Nanobody swaps against a bacterial DUF4286 family protein

The surface this nanobody covers on its target, a bacterial DUF4286 family protein, runs from a helical stretch through a short loop into a strand. It mixes nonpolar side chains with several acidic ones. Every structure and outcome here comes from computation, and none from experiment.

Target sequence: MSDLPEHMLIVTARVDPSVESEWNHWYDAVHLPEILDCPGFLDARRYVTAFDGQREYVTVYRLASPTALDGEIFNARRGWYQFAAHVTATVRAFTALKMETGS

Starting nanobody: QVQLVESGGGLVQAGGSLRLSCAASGATSSIYIMTWFRQAPGKEREFVAAVFLSDGPTTYLPSVKGRFTISRDNAKNTVYLQMSSLKPEDTAVYYCGGIDAKSYGYRRRFKYWGQGTQVTVSS

Co-folded model of the target and the binder:
């Protein structure tokens, strides 16, 4: 339970195969670290589903609170830059659902 | 720990070339990605180039791709940025940063920073 985030930002992405290797290198070496350096971003992990010629990537960022997304630094750094025409992505914030106790 | 020291900056005419060095000392085996950044006065820090130290892949800011080359000399624990066809807009303090990515798995943070070296390109 303590390893799962209370607040998180989930980024899903599909990327054109023609730039996938370059995009992953840039994402791992540059983009992920620069986002993690923003106030309120605590850690992150990237995931991939691999199946018959199609890949989908997910990044989960642990946030200190939902207000991390309001910061000027984060909003200046977000986006796909030179890859924008090649990436289809969704970005959504979540807060842990409170579990009802039964008796 | 790791120390990073940049050198090789200076004043150069537009169209000229310069080679920056980032020398690493200390527990350097913990660094898996070395990255060059630059920052001009009044502007945000900007990524320039990175290299994965284990297997060698590189990535570049699009505006410098084809003009700048990042390379490494593992025997000297040094990463270089060869800059060619320099333009006045390349004027900045250049920093190197290091990521201990393998120790933290997928939690890549810049852990080590140099002091910076000034590059000035005159027209």
């Amino acid at each position: 339970m303590s390893d799962l985030p209370e607040h998180m930002l989930i980024v899903t992405a599909r990327v054109d195969p023609s730039v996938e290797s370059e995009w992953n290198h840039w994402y791992d070496a540059v983009h992920l670290p620069e986002i993690l350096d923003c106030p309120g971003f605590l850690d992150a992990r990237r995931y991939v589903t691999a199946f018959d010629g199609q890949r989908e990537y997910v990044t989960v960022y642990r946030l200190a609170s939902p207000t991390a997304l309001d910061g000027e630094i984060f909003n200046a750094r977000r986006g796909w830059y030179q890859f924008a025409a090649h990436v289809t992505a969704t970005v959504r914030a979540f807060t842990a659902l409170k579990m009802e106790t039964g008796s | 720990q790791v120390q990073l020291v940049e050198s090789g900056g200076g004043l150069v005419q537009a169209g000229g070339s310069l080679r920056l060095s980032c020398a690493a000392s200390g527990a350097t085996s913990s660094i898996y990605i070395m990255t060059w950044f630059r920052q001009a006065p009044g502007k945000e820090r900007e990524f320039v180039a990175a290299v994965f130290l284990s297997d060698g892949p590189t990535t570049y800011l699009p505006s410098v791709k084809g003009r700048f080359t990042i390379s490494r000399d593992n025997a000297k624990n040094t990463v270089y940025l060869q800059m060619s066809s320099l333009k006045p807009e390349d004027t900045a303090v250049y920093y190197c940063g290091g990521i201990d990515a393998k120790s933290y798995g997928y939690r890549r943070r810049f852990k080590y920073w140099g002091q910076g070296t000034q590059v000035t390109v005159s027209s």

Residues are numbered sequentially along each chain, without an antibody numbering scheme. Swaps are always in the binder, and each round is compared with the working design, the best one so far.

1. Is T59→V + R107→K an upgrade over the starting design? Yes, it is a predicted upgrade, and both swaps are kept. In CDR2, T59 only grazes the target helix, whereas V59 rests against target H25 and W26. Trading a hydroxyl for a methyl plausibly suits those rings. In CDR3, K107 gives up the arginine's salt bridge to target D43, a loss the pair can evidently afford.

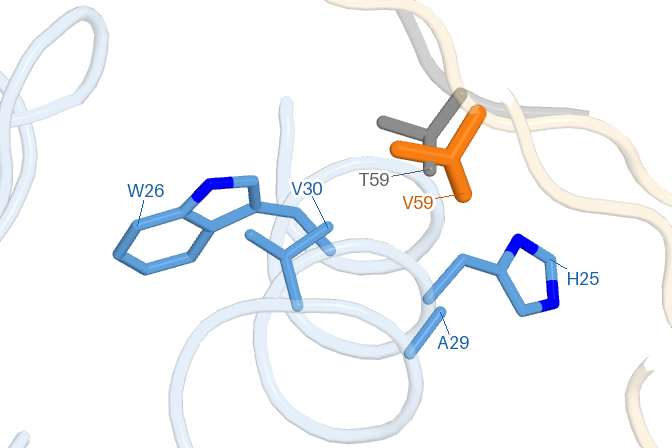
T59→V beside target H25, W26, A29 and V30, with the old side chain gray, the new one orange and target residues blue. The close-ups each come from a single predicted structure, whose polar contacts are dashed; some don't hold up in repeat predictions, and the text doesn't count them.

2. Would you expect P57→I + V59→T + K107→R to help the binder engage the target? No, it is expected to hinder engagement. I57 meets target H25 as proline does, but T59 packs only against target W26, and R107 does not recover its salt bridge. Binder K65 also loses its bridge to target E22. New contacts, including a hydrogen bond from binder D55 to target H25, apparently fail to compensate.

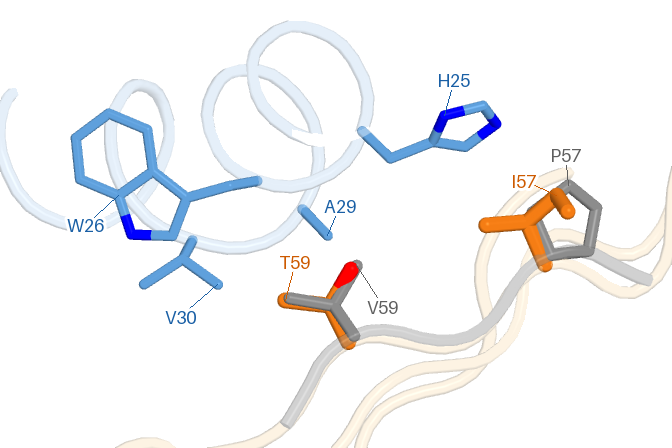
V59→T + P57→I beside target H25, W26, A29 and V30.

3. What does I99→P + Y106→L do to affinity? Predicted affinity falls sharply. In the working design, I99 lies against target P33 and Y106 hydrogen-bonds to target R45. Leucine cannot make that bond, and proline may distort CDR3, but the variant cannot be placed reliably, so these explanations are tentative.

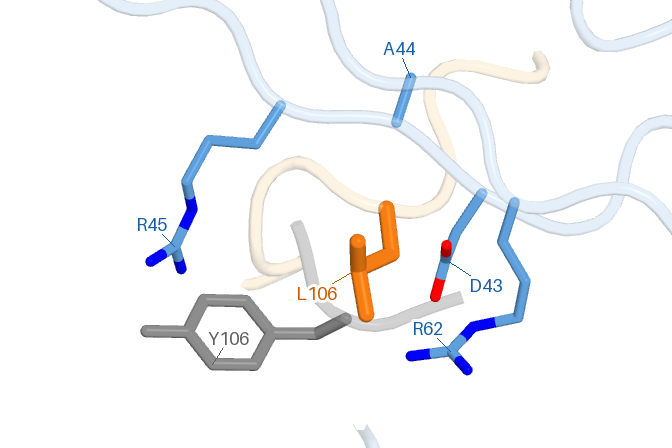
Y106→L, overlaid on the earlier pose, with target D43, A44, R45 and R62.

4. Does F52→Y + K107→E + R109→Y give the target a stronger partner? No, a much weaker one is predicted, with no trustworthy binding position. The swaps remove R109, which hydrogen-bonds to the backbone of target L36, F41 and L42, and add a hydroxyl to F52, which lies on the target helix. E107 could also be repelled by target D43.

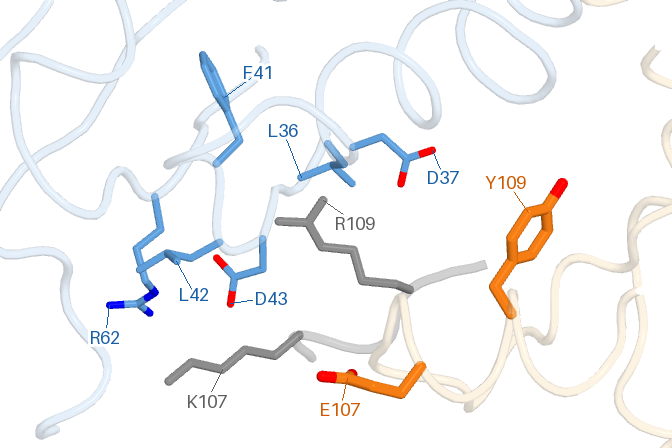
R109→Y + K107→E, overlaid on the earlier pose, with target L36, D37, F41, L42 and D43.

5. How does P57→G + Y106→T stack up against the working design? It comes out far ahead in predicted binding, and both swaps carry forward. The smaller residues touch less, giving up packing with target H25 and the hydrogen bond to target R45. However, the binder shifts: its Y32 and I33 engage target D28, and its D55 hydrogen-bonds to target H25, while some CDR3 packing is lost. Trimming these side chains may let the other loops settle more favorably.

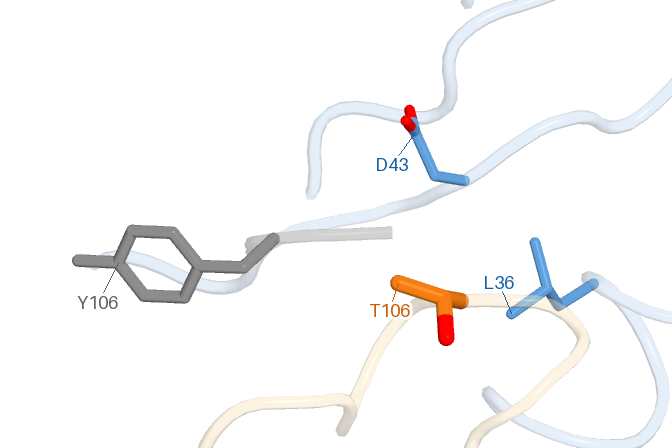
Y106→T near target L36 and D43, with the old binder overlaid on the new pose.

6. How does binding shift, if at all, with D55→N + Y104→W + T106→H? Computed binding shifts steeply downward. N55 loses the hydrogen bond to target H25. W104 reaches target R46 but keeps only one of tyrosine's two hydrogen bonds to target D28, while H106 stays as peripheral as threonine. The lost bonds may outweigh the added packing.

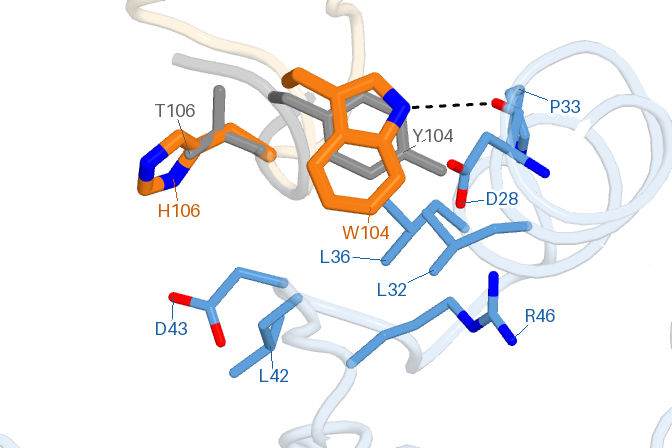
Y104→W + T106→H with target D28, L32, L36, D43 and R46.

7. Is D55→Y + G105→P an upgrade over the working design? No, it is a large predicted downgrade. G105 makes a backbone-to-backbone hydrogen bond with target A44 in the strand, and proline, rigid and lacking an amide hydrogen, loses it. Y55 drops the bond to target H25, and the binder moves, shedding several contacts with target D28.

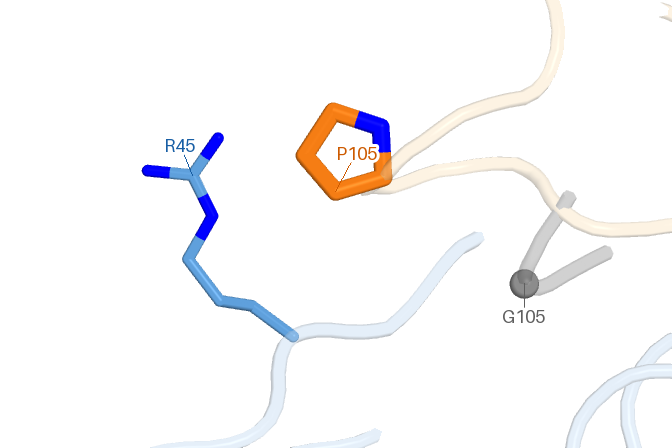
G105→P near target R45, with the old binder overlaid on the new pose.

8. Would you expect L53→V + Y104→F + R109→I to help engagement? Yes, it is predicted to help, and all three swaps join the working design. F104 still covers target D28 and L32, without tyrosine's hydrogen bonds. I109 stays on target P33, without arginine's hydrogen bond there or its salt bridge to target D37. Position 53 has no lasting contact either way. The gain may be indirect, since binder K107 now bonds to the backbone of target C38 and lies along target L42.

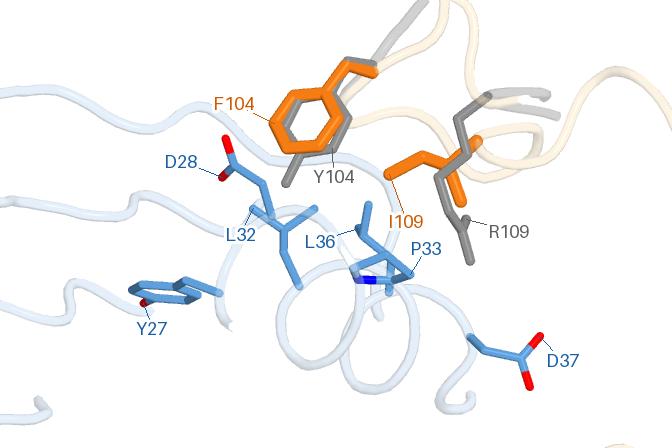
Y104→F + R109→I with target D28, L32, P33, L36 and D37.

9. What is the effect of Y32→D + T106→V on affinity? Modelled affinity decreases greatly. In CDR1, Y32 both packs against and hydrogen-bonds to target D28, whereas aspartate does neither and brings a like charge. V106 makes little contact, yet its neighbors suffer: binder G105 and K107 lose bonds to the backbone of target A44, L36 and C38. Threonine may help hold this loop in shape.

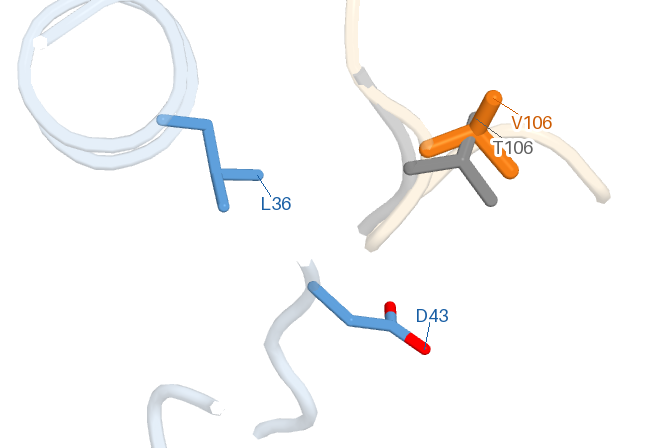
T106→V near target L36 and D43.

10. Could G57→Q + I99→Y + I109→W give the target a stronger partner? No, the prediction is a weaker one. Each larger residue adds packing: Q57 with target H25, Y99 with target P33, and W109 with target L32 and L36. Meanwhile, binder Y32 and K107 lose theirs with target D28 and L42, suggesting that the extra bulk disturbs the fit nearby.

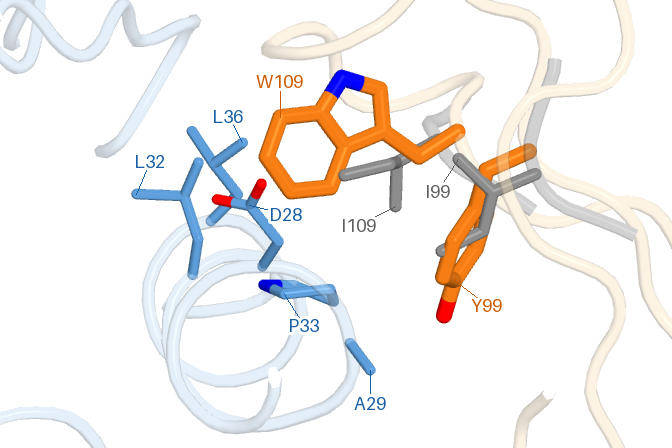
I109→W + I99→Y with target D28, A29, L32, P33 and L36.

11. How does I99→L + F104→V + G105→Y compare with the working design? It falls behind in predicted binding. Y105 keeps the backbone bond to target A44 and adds packing around it. However, V104 no longer reaches target L32, L99 has no steady contact, and binder K107 leaves target L42. Those losses may matter more than the new ring's contacts.

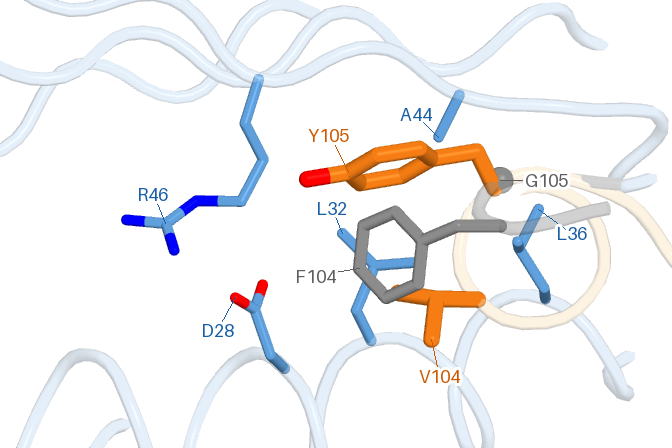
G105→Y + F104→V with target D28, L32, L36, A44 and R46.

12. Which way, if any, does binding move with F104→Y + K107→R? Predicted binding moves downward. Y104 regains a hydrogen bond to target D28. But K107 bonds to the backbone of target L36, C38 and F41, and arginine manages only the last two. Lysine's compact charged tip may fit this cluster of carbonyls better than arginine's flat one.

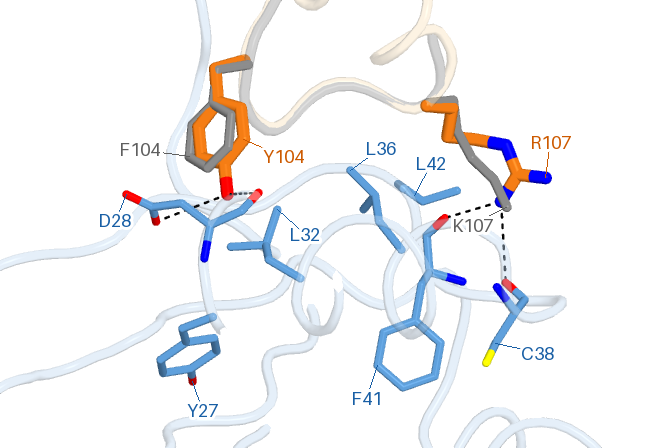
K107→R + F104→Y with target D28, L32, L36, C38, F41 and L42.

13. Is I33→L + G57→L + K107→Y an upgrade for binding? No, it is a severe computed downgrade, and no dependable arrangement of the complex emerges. Tyrosine is unlikely to reproduce lysine's three bonds to the target backbone. The other swaps reshape binder I33, which sits on target D28 and A29, and add bulk near target H25, so the blame cannot be divided.

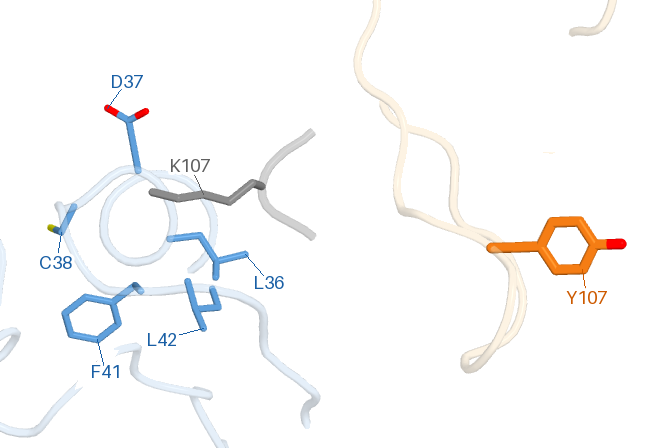
K107→Y, overlaid on the earlier pose, with target L36, D37, C38, F41 and L42.

14. Should D55→Y + V59→F help the binder engage the target? No, it is expected to hinder engagement badly. Y55 keeps a hydrogen bond to target H25, F59 extends valine's packing to target E22 and V30, and binder T58 and K65 gain polar contacts. The contacts do not explain this result.

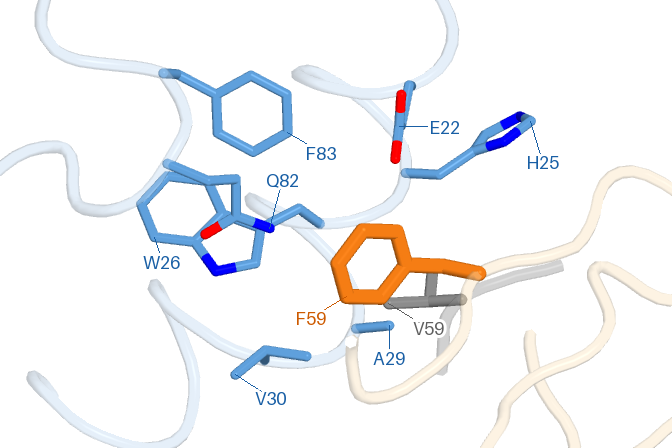
V59→F with target E22, H25, W26, V30, Q82 and F83.

15. How does D55→G + V59→T affect affinity? Predicted affinity drops a long way. G55 has no side chain to bond with target H25, and the binder shifts so that T59 meets target P33 instead of H25 and W26. Changing both residues seems to release CDR2's hold on that end of the helix.

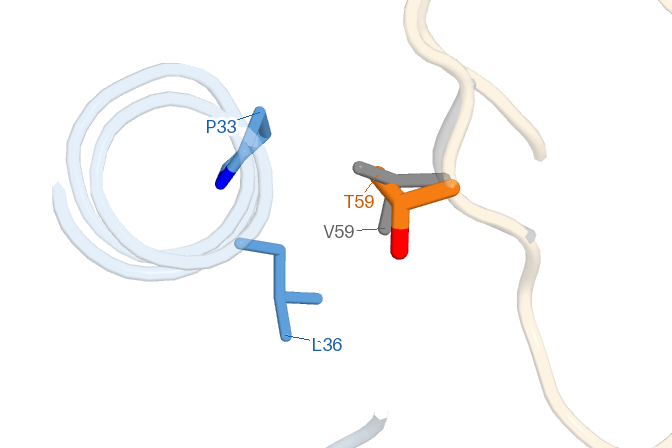
V59→T near target P33 and L36, with the old binder overlaid on the new pose.

16. Does I33→N + G105→H make a stronger partner for the target? No, it makes a far weaker one in the predictions. Polar N33 only brushes target D28 and A29, where isoleucine packs, and H105 loses the backbone bond to target A44. A restored salt bridge between binder K65 and target E22 appears to be little compensation.

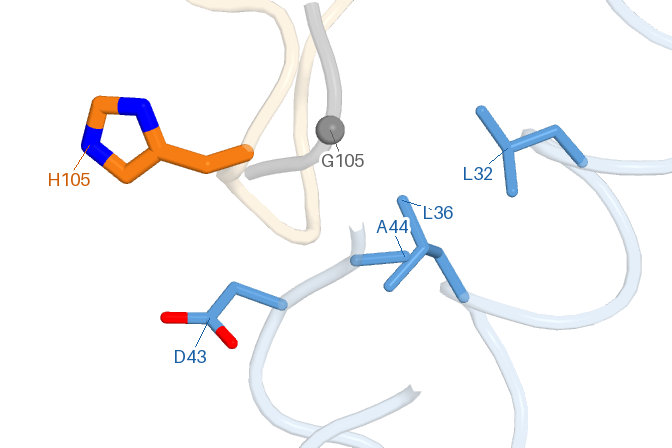
G105→H with target L32, L36, D43 and A44.

17. How does I33→F + D55→N stack up against the working design? Its modelled binding is far behind. F33 keeps contact with target A29 but not D28, and N55 again loses the hydrogen bond to target H25. Asparagine is nearly aspartate's size, which suggests that the charge matters there.

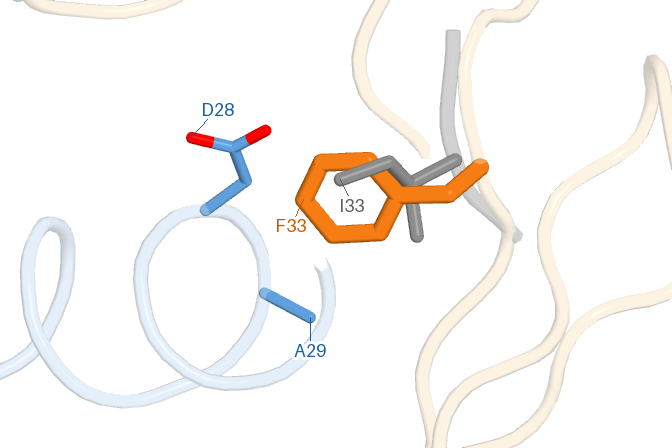
I33→F beside target D28 and A29.

The best design overall is the one from round 8, predicted to bind far better than the start. It carries L53→V + P57→G + T59→V + Y104→F + Y106→T + R107→K + R109→I.

Final sequence: QVQLVESGGGLVQAGGSLRLSCAASGATSSIYIMTWFRQAPGKEREFVAAVFVSDGGTVYLPSVKGRFTISRDNAKNTVYLQMSSLKPEDTAVYYCGGIDAKSFGTKRIFKYWGQGTQVTVSS

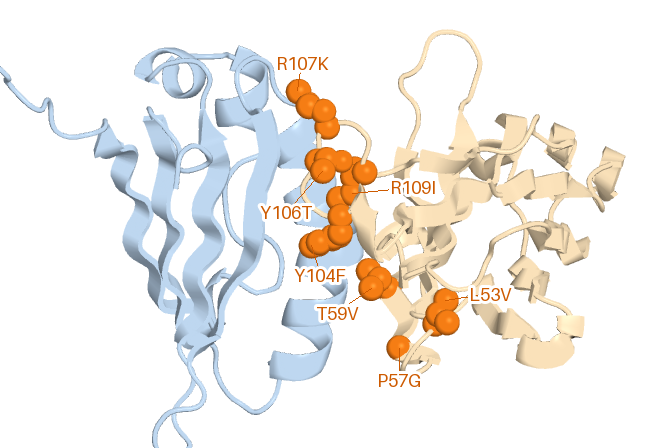
The final complex, with the target pale blue, the binder pale orange and side chains that differ from the start as orange spheres.

Along the target helix, the predictions favor nonpolar packing with a few well-placed hydrogen bonds. Binder V59 covers target H25 and W26, binder I33 and F52 cover target D28 and A29, and binder F47 meets target V30. Further along, binder F104 reaches target L32, while binder I109 and F110 rest on target P33. The favored polar partners are an aspartate at 55 for target H25 and a tyrosine at 32 for target D28.

At the loop and strand, the predictions favor bonds to the target's backbone: a lysine at 107 for target L36, C38 and F41, and a glycine at 105 for target A44. Binder G57 and T106 are preferred despite touching little.

Because the swaps come in groups, each single preference is an inference. Taken together, the predictions argue against replacing binder I33, D55 or G105, putting acidic residues near target D28 or D43, and adding bulk at binder positions 57, 59, 99 or 109 merely to gain contacts.